# Designing a minibinder against a Nitrososphaera PIN-domain protein

The target is a putative nucleic acid-binding protein from Nitrososphaera that contains a PIN domain.

Target sequence: MQQPDRFVLDASVAAKWFNNESLTDKAIEVRDAFVQGKIRLLAPAQMVYEVGNSIWKNKAWIAEAENAMNAISNLIDMEIESMQLNQEMAMDAMKIARDHSITFYDAAYIALADHFDATLISADDEILAKTKNKSRKENKEKPLMSIMHLKDFQI

Starting binder: MSYEELFEAFLDYAEKNTPKLPKMSFNELKAVHKKAHAMFLDARDLARKKGASEEFQDELEDSQVDFKNKILKYQFKLFDEAMDGKGGGKRYRR

The two are predicted to dock like this:
């Protein structure tokens, strides 16, 4: 049976579902495509912790604790495929972090996308900038994985 | 119960609740979601243990995802409405 296209979801995108931020309308397009079964989403296990922390730090939520609990509960209820890094992915993430001068946490998203031949959707301009510059290597021994800025998502 | 009977019970639960979802409170939606998930797991675990066909297991998984997504639609609708009435600042749009 044919499966919908799979994307790796960066926490920067998911956080926009629960915070009033720029590009929230595009992030909701991603959310709704997933809920409608038009796409599949997966993420490293850390994604939930990053989004949970962003919700907790949002001053608009802190006075209304029930809203923050409902937000994280809705994220969990989506049942986005949560992946632990295996040895191969962790070693790849370390190489990616070194090659592109990004954190290991950010590199984990890219390593996961590479491992599953999926596209990473991210709203983090720094990750996009640092990985785009390296995608034009002269000696191209390894093609870079697909990384898409949230603003460019189209169902 | 057989895994076929467990799956039928799940489908019956989903069919019974689907028309009610638009009128449910957030807590009612959460309760339906939790029960539906538990029923799915019982059916799936037994189907795997008894060696059910791949076609049956795929149908079971697809049916669970379909109902979960129907529930999520209303969970997010209520969440977004609650946010829309708070704080007076800019709001995101669907």
């Amino acid at each position: 049976m044919q499966q919908p296209d799979r994307f790796v979801l960066d926490a920067s995108v998911a956080a926009k579902w629960f915070n009033n931020e720029s590009l929230t309308d595009k992030a909701i397009e991603v959310r709704d495509a997933f809920v409608q079964g038009k796409i599949r989403l997966l993420a490293p296990a850390q994604m939930v912790y990053e989004v949970g922390n962003s919700i907790w730090k949002n001053k608009a939520w802190i006075a209304e604790a029930e809203n923050a609990m409902n937000a994280i509960s809705n994220l969990i209820d989506m049942e986005i495929e949560s992946m632990q890094l295996n040895q191969e992915m962790a070693m790849d993430a370390m190489k990616i972090a070194r090659d592109h001068s990004i954190t290991f946490y950010d590199a984990a998203y890219i390593a996961l996308a590479d491992h599953f031949d999926a596209t990473l959707i991210s709203a983090d301009d720094e990750i996009l900038a640092k990985t785009k510059n390296k995608s034009r290597k002269e000696n191209k021994e390894k093609p870079l994985m697909s990384i898409m800025h949230l603003k460019d998502f189209q169902i | 119960m057989s895994y076929e009977e467990l799956f039928e019970a799940f489908l019956d639960y989903a069919e019974k609740n689907t028309p009610k979802l638009p009128k449910m409170s957030f807590n009612e939606l959460k309760a339906v979601h939790k029960k539906a998930h538990a029923m799915f797991l019982d059916a799936r675990d037994l189907a795997r243990k008894k060696g059910a066909s791949e076609e049956f297991q795929d149908e079971l998984e697809d049916s669970q995802v379909d109902f979960k997504n129907k529930i999520l639609k209303y969970q997010f609708k209520l969440f977004d409405e609650a946010m829309d009435g708070k704080g007076g600042g800019k709001r995101y749009r669907r």

All structures and effects described here are computed predictions, and none has been measured experimentally.

## Candidate 1

Binder lysine 68 goes to arginine and leucine 72 to phenylalanine, both in helix 3. Lys68 hydrogen-bonds to the target's Met78 backbone and rests against Glu79, while Leu72 contacts target Val35, Asp77 and Met78.

Due to these mutations, the predicted interaction is severely undermined. Phe72 keeps the same neighbors, but Arg68 makes only glancing contact. The binder shifts, and its Lys30 loses a salt bridge to target Asp77. The starting design remains the parent.

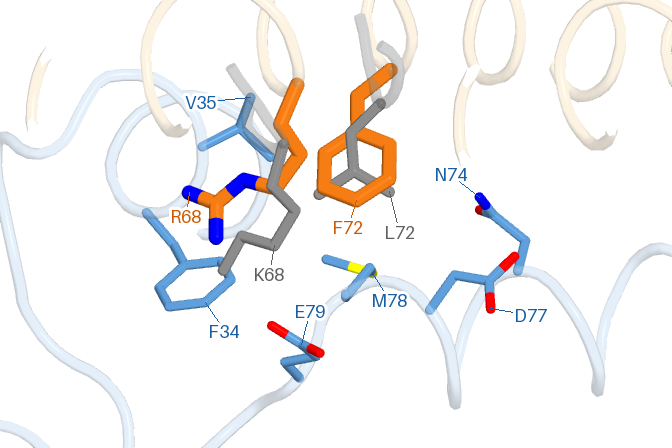
Leucine 72 to phenylalanine and lysine 68 to arginine near target Val35, Met78 and Glu79, with old side chains gray, new ones orange and target residues blue. Throughout, dashed lines are the polar contacts of just the one model drawn; the text follows the consensus of the predictions, so the two can differ.

## Candidate 2

Binder phenylalanine 79 becomes isoleucine and arginine 93 becomes phenylalanine. Phe79, in helix 3, lies against target Phe18, Trp61, Asn70 and Ala71; loop residue Arg93 has no lasting partner.

With both applied, binding is presumably reduced. Ile79 reaches only target Trp61 and Asn74, Phe93 finds no partner, and the binder moves. The smaller isoleucine may underfill this aromatic patch. Neither mutation is kept.

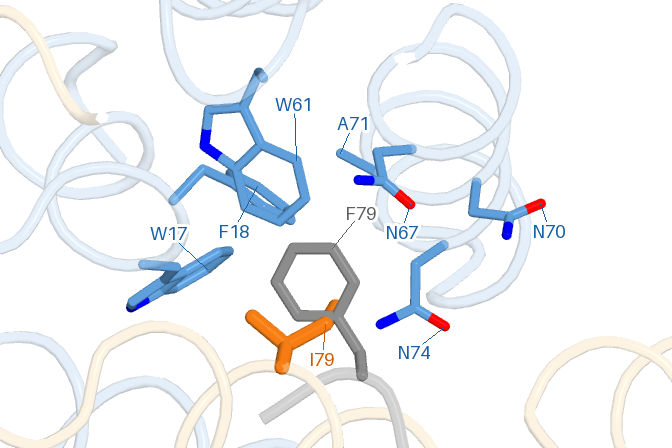
Phenylalanine 79 to isoleucine, near target Phe18, Trp61 and Asn74.

## Candidate 3

Binder phenylalanine 26 goes to leucine and aspartate 80 to glutamate. Phe26, in helix 2, covers target Asn70 and Asn74, and Asp80 forms a salt bridge with target Arg31.

The prediction for this pair is that binding is down. Leu26 touches only Asn70, and Glu80 keeps the bridge as the binder shifts. Either lost packing or the longer acid could be responsible. The parent stays.

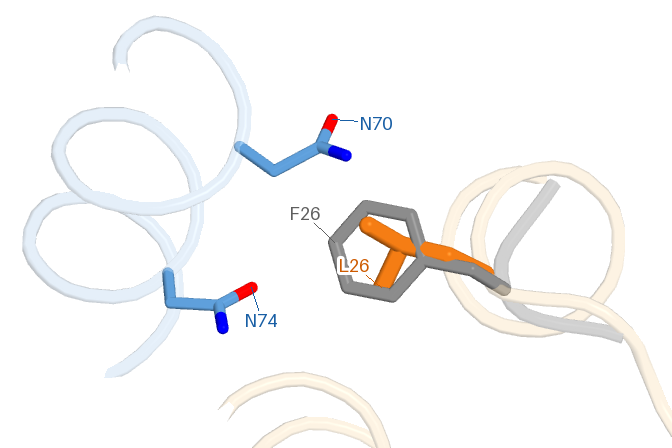
Phenylalanine 26 to leucine, beside target Asn70 and Asn74.

## Candidate 4

Binder methionine 83 becomes aspartate and lysine 90 becomes leucine. Met83 rests on target Trp61; Lys90, in a loop, has no stable contact.

Predicted affinity for this variant goes down. Asp83 hardly reaches Trp61, Leu90 stays free, and binder Lys86 loses its salt bridge to target Glu64. A short, charged side chain probably suits the tryptophan ring poorly. Both mutations are dropped.

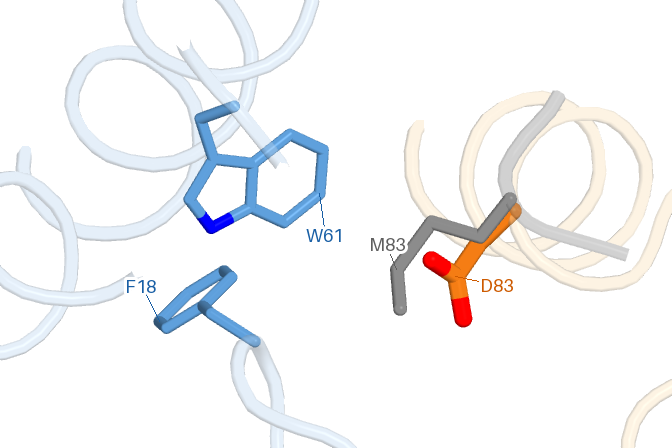
Methionine 83 to aspartate, near target Phe18 and Trp61.

## Candidate 5

Binder histidine 33 goes to lysine and arginine 93 to threonine. His33, in helix 2, lies against target Asp77, while Arg93 is unengaged.

Looking at these two, the computed verdict on binding is neutral. Lys33 adds a salt bridge to Asp77, and Thr93 makes no lasting contact. The new charge pair may only repay the cost of displacing water. The parent is unchanged.

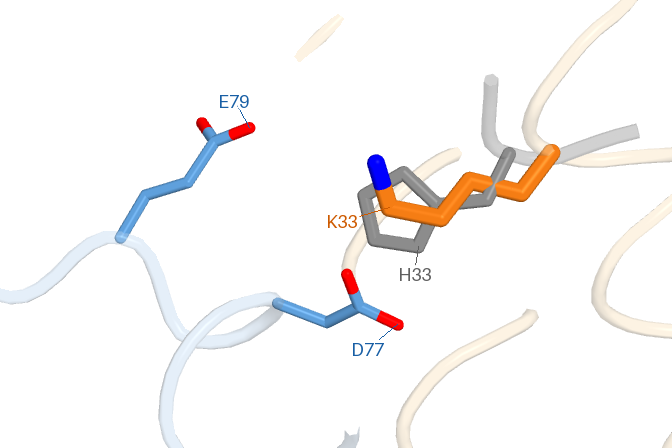
Histidine 33 to lysine, near target Asp77 and Glu79.

## Candidate 6

Binder lysine 68 goes to arginine, this time alone. The lysine touches target Glu79 and hydrogen-bonds to the Met78 backbone.

This mutation is predicted to strengthen binding. Arg68 trades the backbone bond for a salt bridge with Glu79, which plausibly explains the gain. Candidate 1's setback therefore points to Phe72, alone or combined with the arginine, perhaps through crowding. This design becomes the parent.

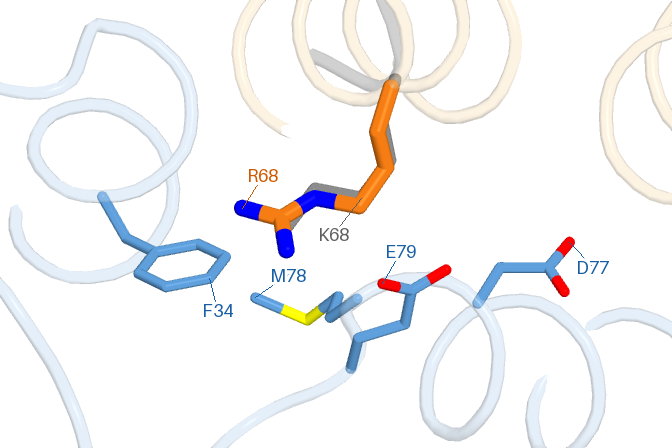
Lysine 68 to arginine, beside target Met78 and Glu79.

## Candidate 7

Binder histidine 37 becomes lysine and phenylalanine 76 becomes tryptophan. His37, in helix 2, hydrogen-bonds to target Glu79; Phe76, in helix 3, sits among target Phe18, Arg31, Asn74 and Met78.

Due to this pair, the modelled interaction is reinforced. Lys37 forms a salt bridge with Glu79, and Trp76 extends the ring's contacts to target Trp17. Charge pairing and fuller packing could each contribute. Both are carried into the new parent.

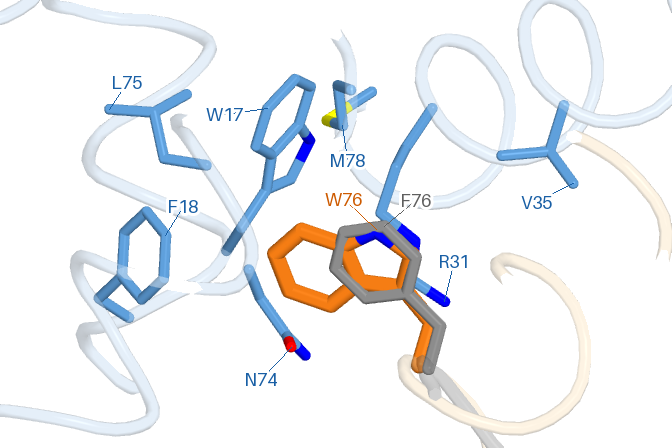
Phenylalanine 76 to tryptophan, among target Trp17, Phe18, Arg31, Asn74 and Met78.

## Candidate 8

Binder arginine 68 returns to lysine. The arginine leans on target Glu79 and forms a salt bridge with it.

With the reversal applied, binding is presumably maintained. Lys68 regains the Met78 backbone bond and, unlike in the starting design, also bridges to Glu79. The bridge may thus matter more than which basic residue supplies it. The parent keeps Arg68.

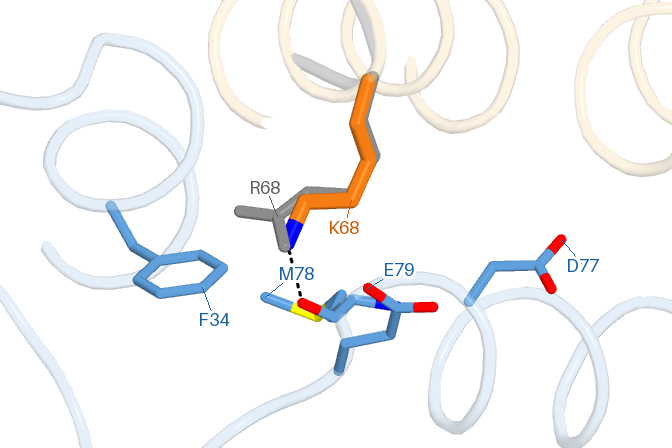
Arginine 68 to lysine, beside target Met78 and Glu79.

## Candidate 9

Binder methionine 83 becomes tryptophan. In this parent, Met83 contacts target Trp17, Phe18 and Trp61.

The computed call is that binding is flat. Trp83 lies against Trp61 alone, so one broad ring contact may substitute for the flexible methionine's wider reach. Met83 stays.

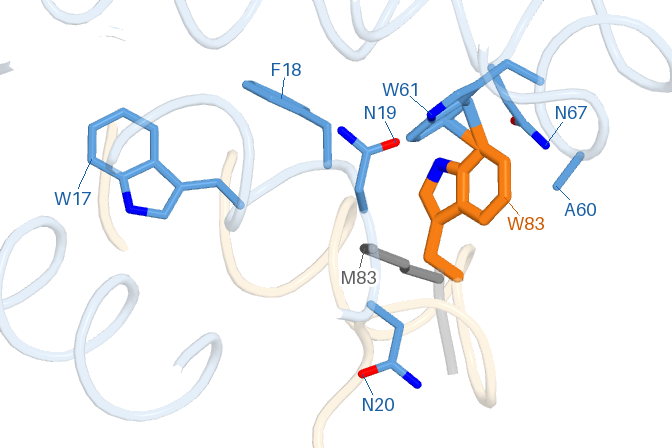
Methionine 83 to tryptophan, near target Trp17, Phe18 and Trp61.

## Candidate 10

Binder lysine 86, in the loop after helix 3, goes to alanine. Its original salt bridge is already gone, and it only brushes target Ala60, Glu64 and Asn67.

Predicted affinity for the alanine variant stays the same. Ala86 has no lasting contact, while binder Arg91 picks up a hydrogen bond to the target's Trp17 backbone. The lysine apparently contributes little. The mutation is not adopted.

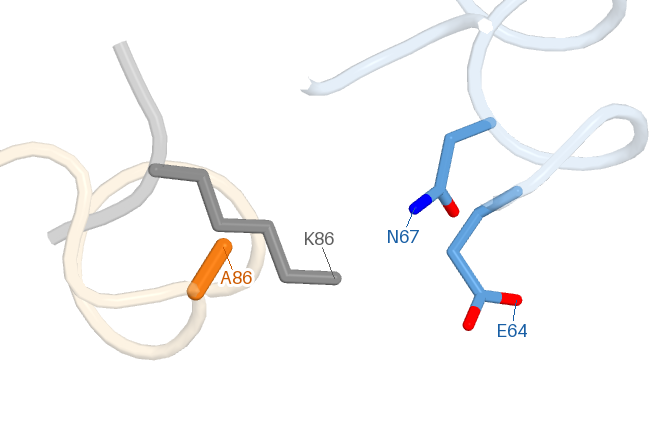
Lysine 86 to alanine, near target Glu64 and Asn67.

## Candidate 11

Binder arginine 68 becomes tyrosine and aspartate 80 becomes arginine. The old residues form salt bridges with target Glu79 and Arg31, respectively.

Looking at this combination, the predicted verdict is strongly unfavorable. The binder can no longer be placed reliably, so its new contacts are unknown. Losing both charge pairs and bringing a positive charge toward Arg31 is a likely cause. The parent stands.

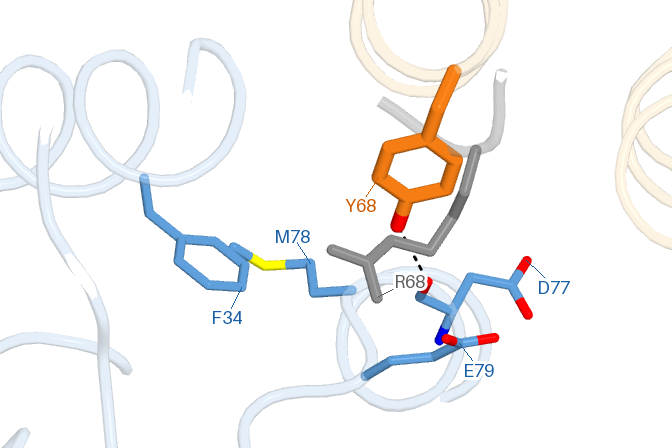
Arginine 68 to tyrosine, with target Met78 and Glu79.

## Candidate 12

Binder phenylalanine 26 goes to leucine and tyrosine 92 to serine. Phe26 covers target Asn70 and Asn74. In this parent, loop residue Tyr92 contacts target Ala11, Ser12, Ala15, Glu50 and Ser54, hydrogen-bonding to Glu50.

These mutations are expected to leave binding as is. Leu26 keeps only Asn70, and Ser92 just grazes target Asn20. The contacts do not explain why such losses cost nothing. Leucine's tolerance here casts some suspicion on Glu80 in candidate 3, although the parents differ. Neither mutation is retained.

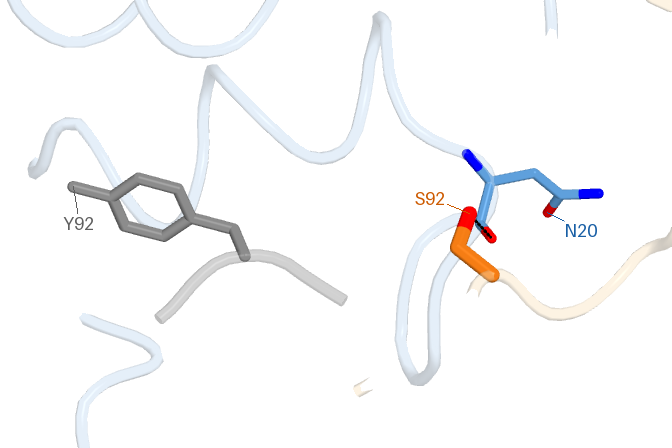
Tyrosine 92 to serine near target Asn20, with the old binder laid onto the new pose.

## Candidate 13

Binder lysine 86, lightly touching target Ala60, Glu64 and Asn67, becomes leucine.

Due to this mutation, the side chain loses its charge, but the predicted interaction is undisturbed. Leu86 merely skims target Ala60, Trp61 and Asn67, again suggesting a peripheral position. Lys86 remains.

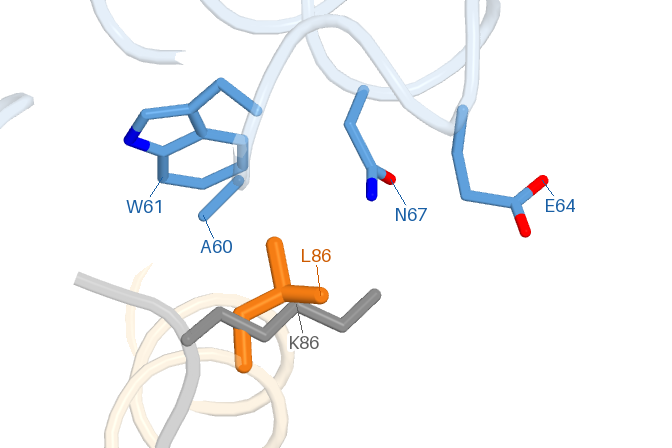
Lysine 86 to leucine, near target Ala60, Trp61, Glu64 and Asn67.

## Candidate 14

Binder histidine 33, which rests against target Asp77, goes to aspartate.

With aspartate in place, binding is presumably reduced. Two negative charges now sit close together, the binder shifts, and its Gln75 loses a hydrogen bond to target Asn74. Repulsion is the likely reason, consistent with lysine being tolerated here. His33 stays.

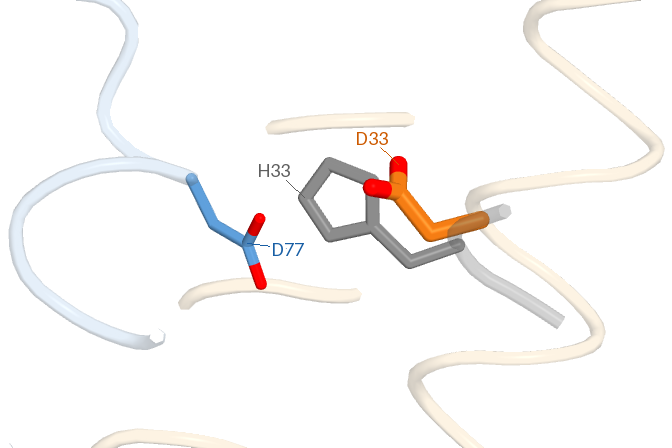
Histidine 33 to aspartate, beside target Asp77.

## Candidate 15

Binder glutamine 64 becomes tyrosine and glutamine 75 becomes arginine, both in helix 3. Gln64 scarcely reaches target Glu79, while Gln75 hydrogen-bonds to target Asn74 and Asp77.

The modelled call for this pair is that binding is up. Tyr64 lies against Glu79 and hydrogen-bonds to it. Arg75 forms a salt bridge with Asp77 and hydrogen-bonds to target Ser73 and Asn74. The binder shifts, and its Lys30 gives up Ser73 and Asp77. Fuller engagement of both acids probably outweighs that loss, though neither mutation can be credited alone. Both are kept.

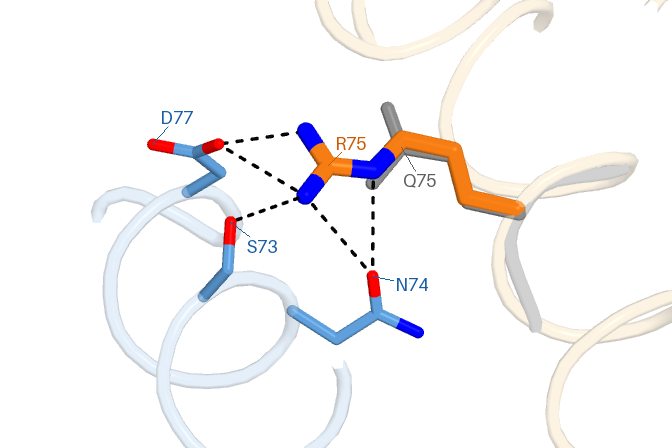
Glutamine 75 to arginine, beside target Ser73, Asn74 and Asp77.

## The final design

Candidate 15 is the best overall, carrying Lys37, Tyr64, Arg68, Arg75 and Trp76. It is predicted to bind far better than the starting design, and its interface is modelled with confidence.

Final binder: MSYEELFEAFLDYAEKNTPKLPKMSFNELKAVHKKAKAMFLDARDLARKKGASEEFQDELEDSYVDFRNKILKYRWKLFDEAMDGKGGGKRYRR

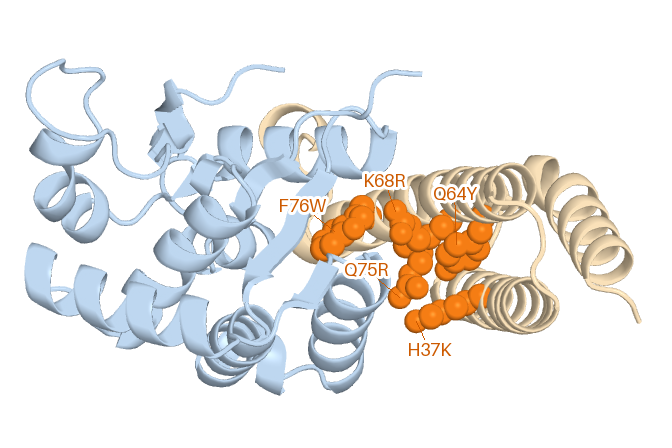
The final complex, with the target pale blue, the binder pale orange and side chains that differ from the start as orange spheres.

## What this target wants

The predictions favor positive charges and hydrogen-bond donors facing the target's acids: binder Lys37, Tyr64 and a basic residue at 68 around Glu79, and Arg75 at Asp77. Binder position 33 accepts histidine or lysine, while Asp80 complements target Arg31.

They also favor large nonpolar side chains at binder positions 76, 79 and 83, covering target Trp17, Phe18, Trp61 and Met78. Leucine at 72 suits target Val35 and Met78, and binder Asn69 hydrogen-bonds to the Val35 backbone. Binder loop positions 86 and 92 appear to matter little.

The clearest thing to avoid is an acid at binder position 33. Phe72, Ile79, Asp83, and Tyr68 with Arg80 also look unfavorable, although each appears only in a double mutant.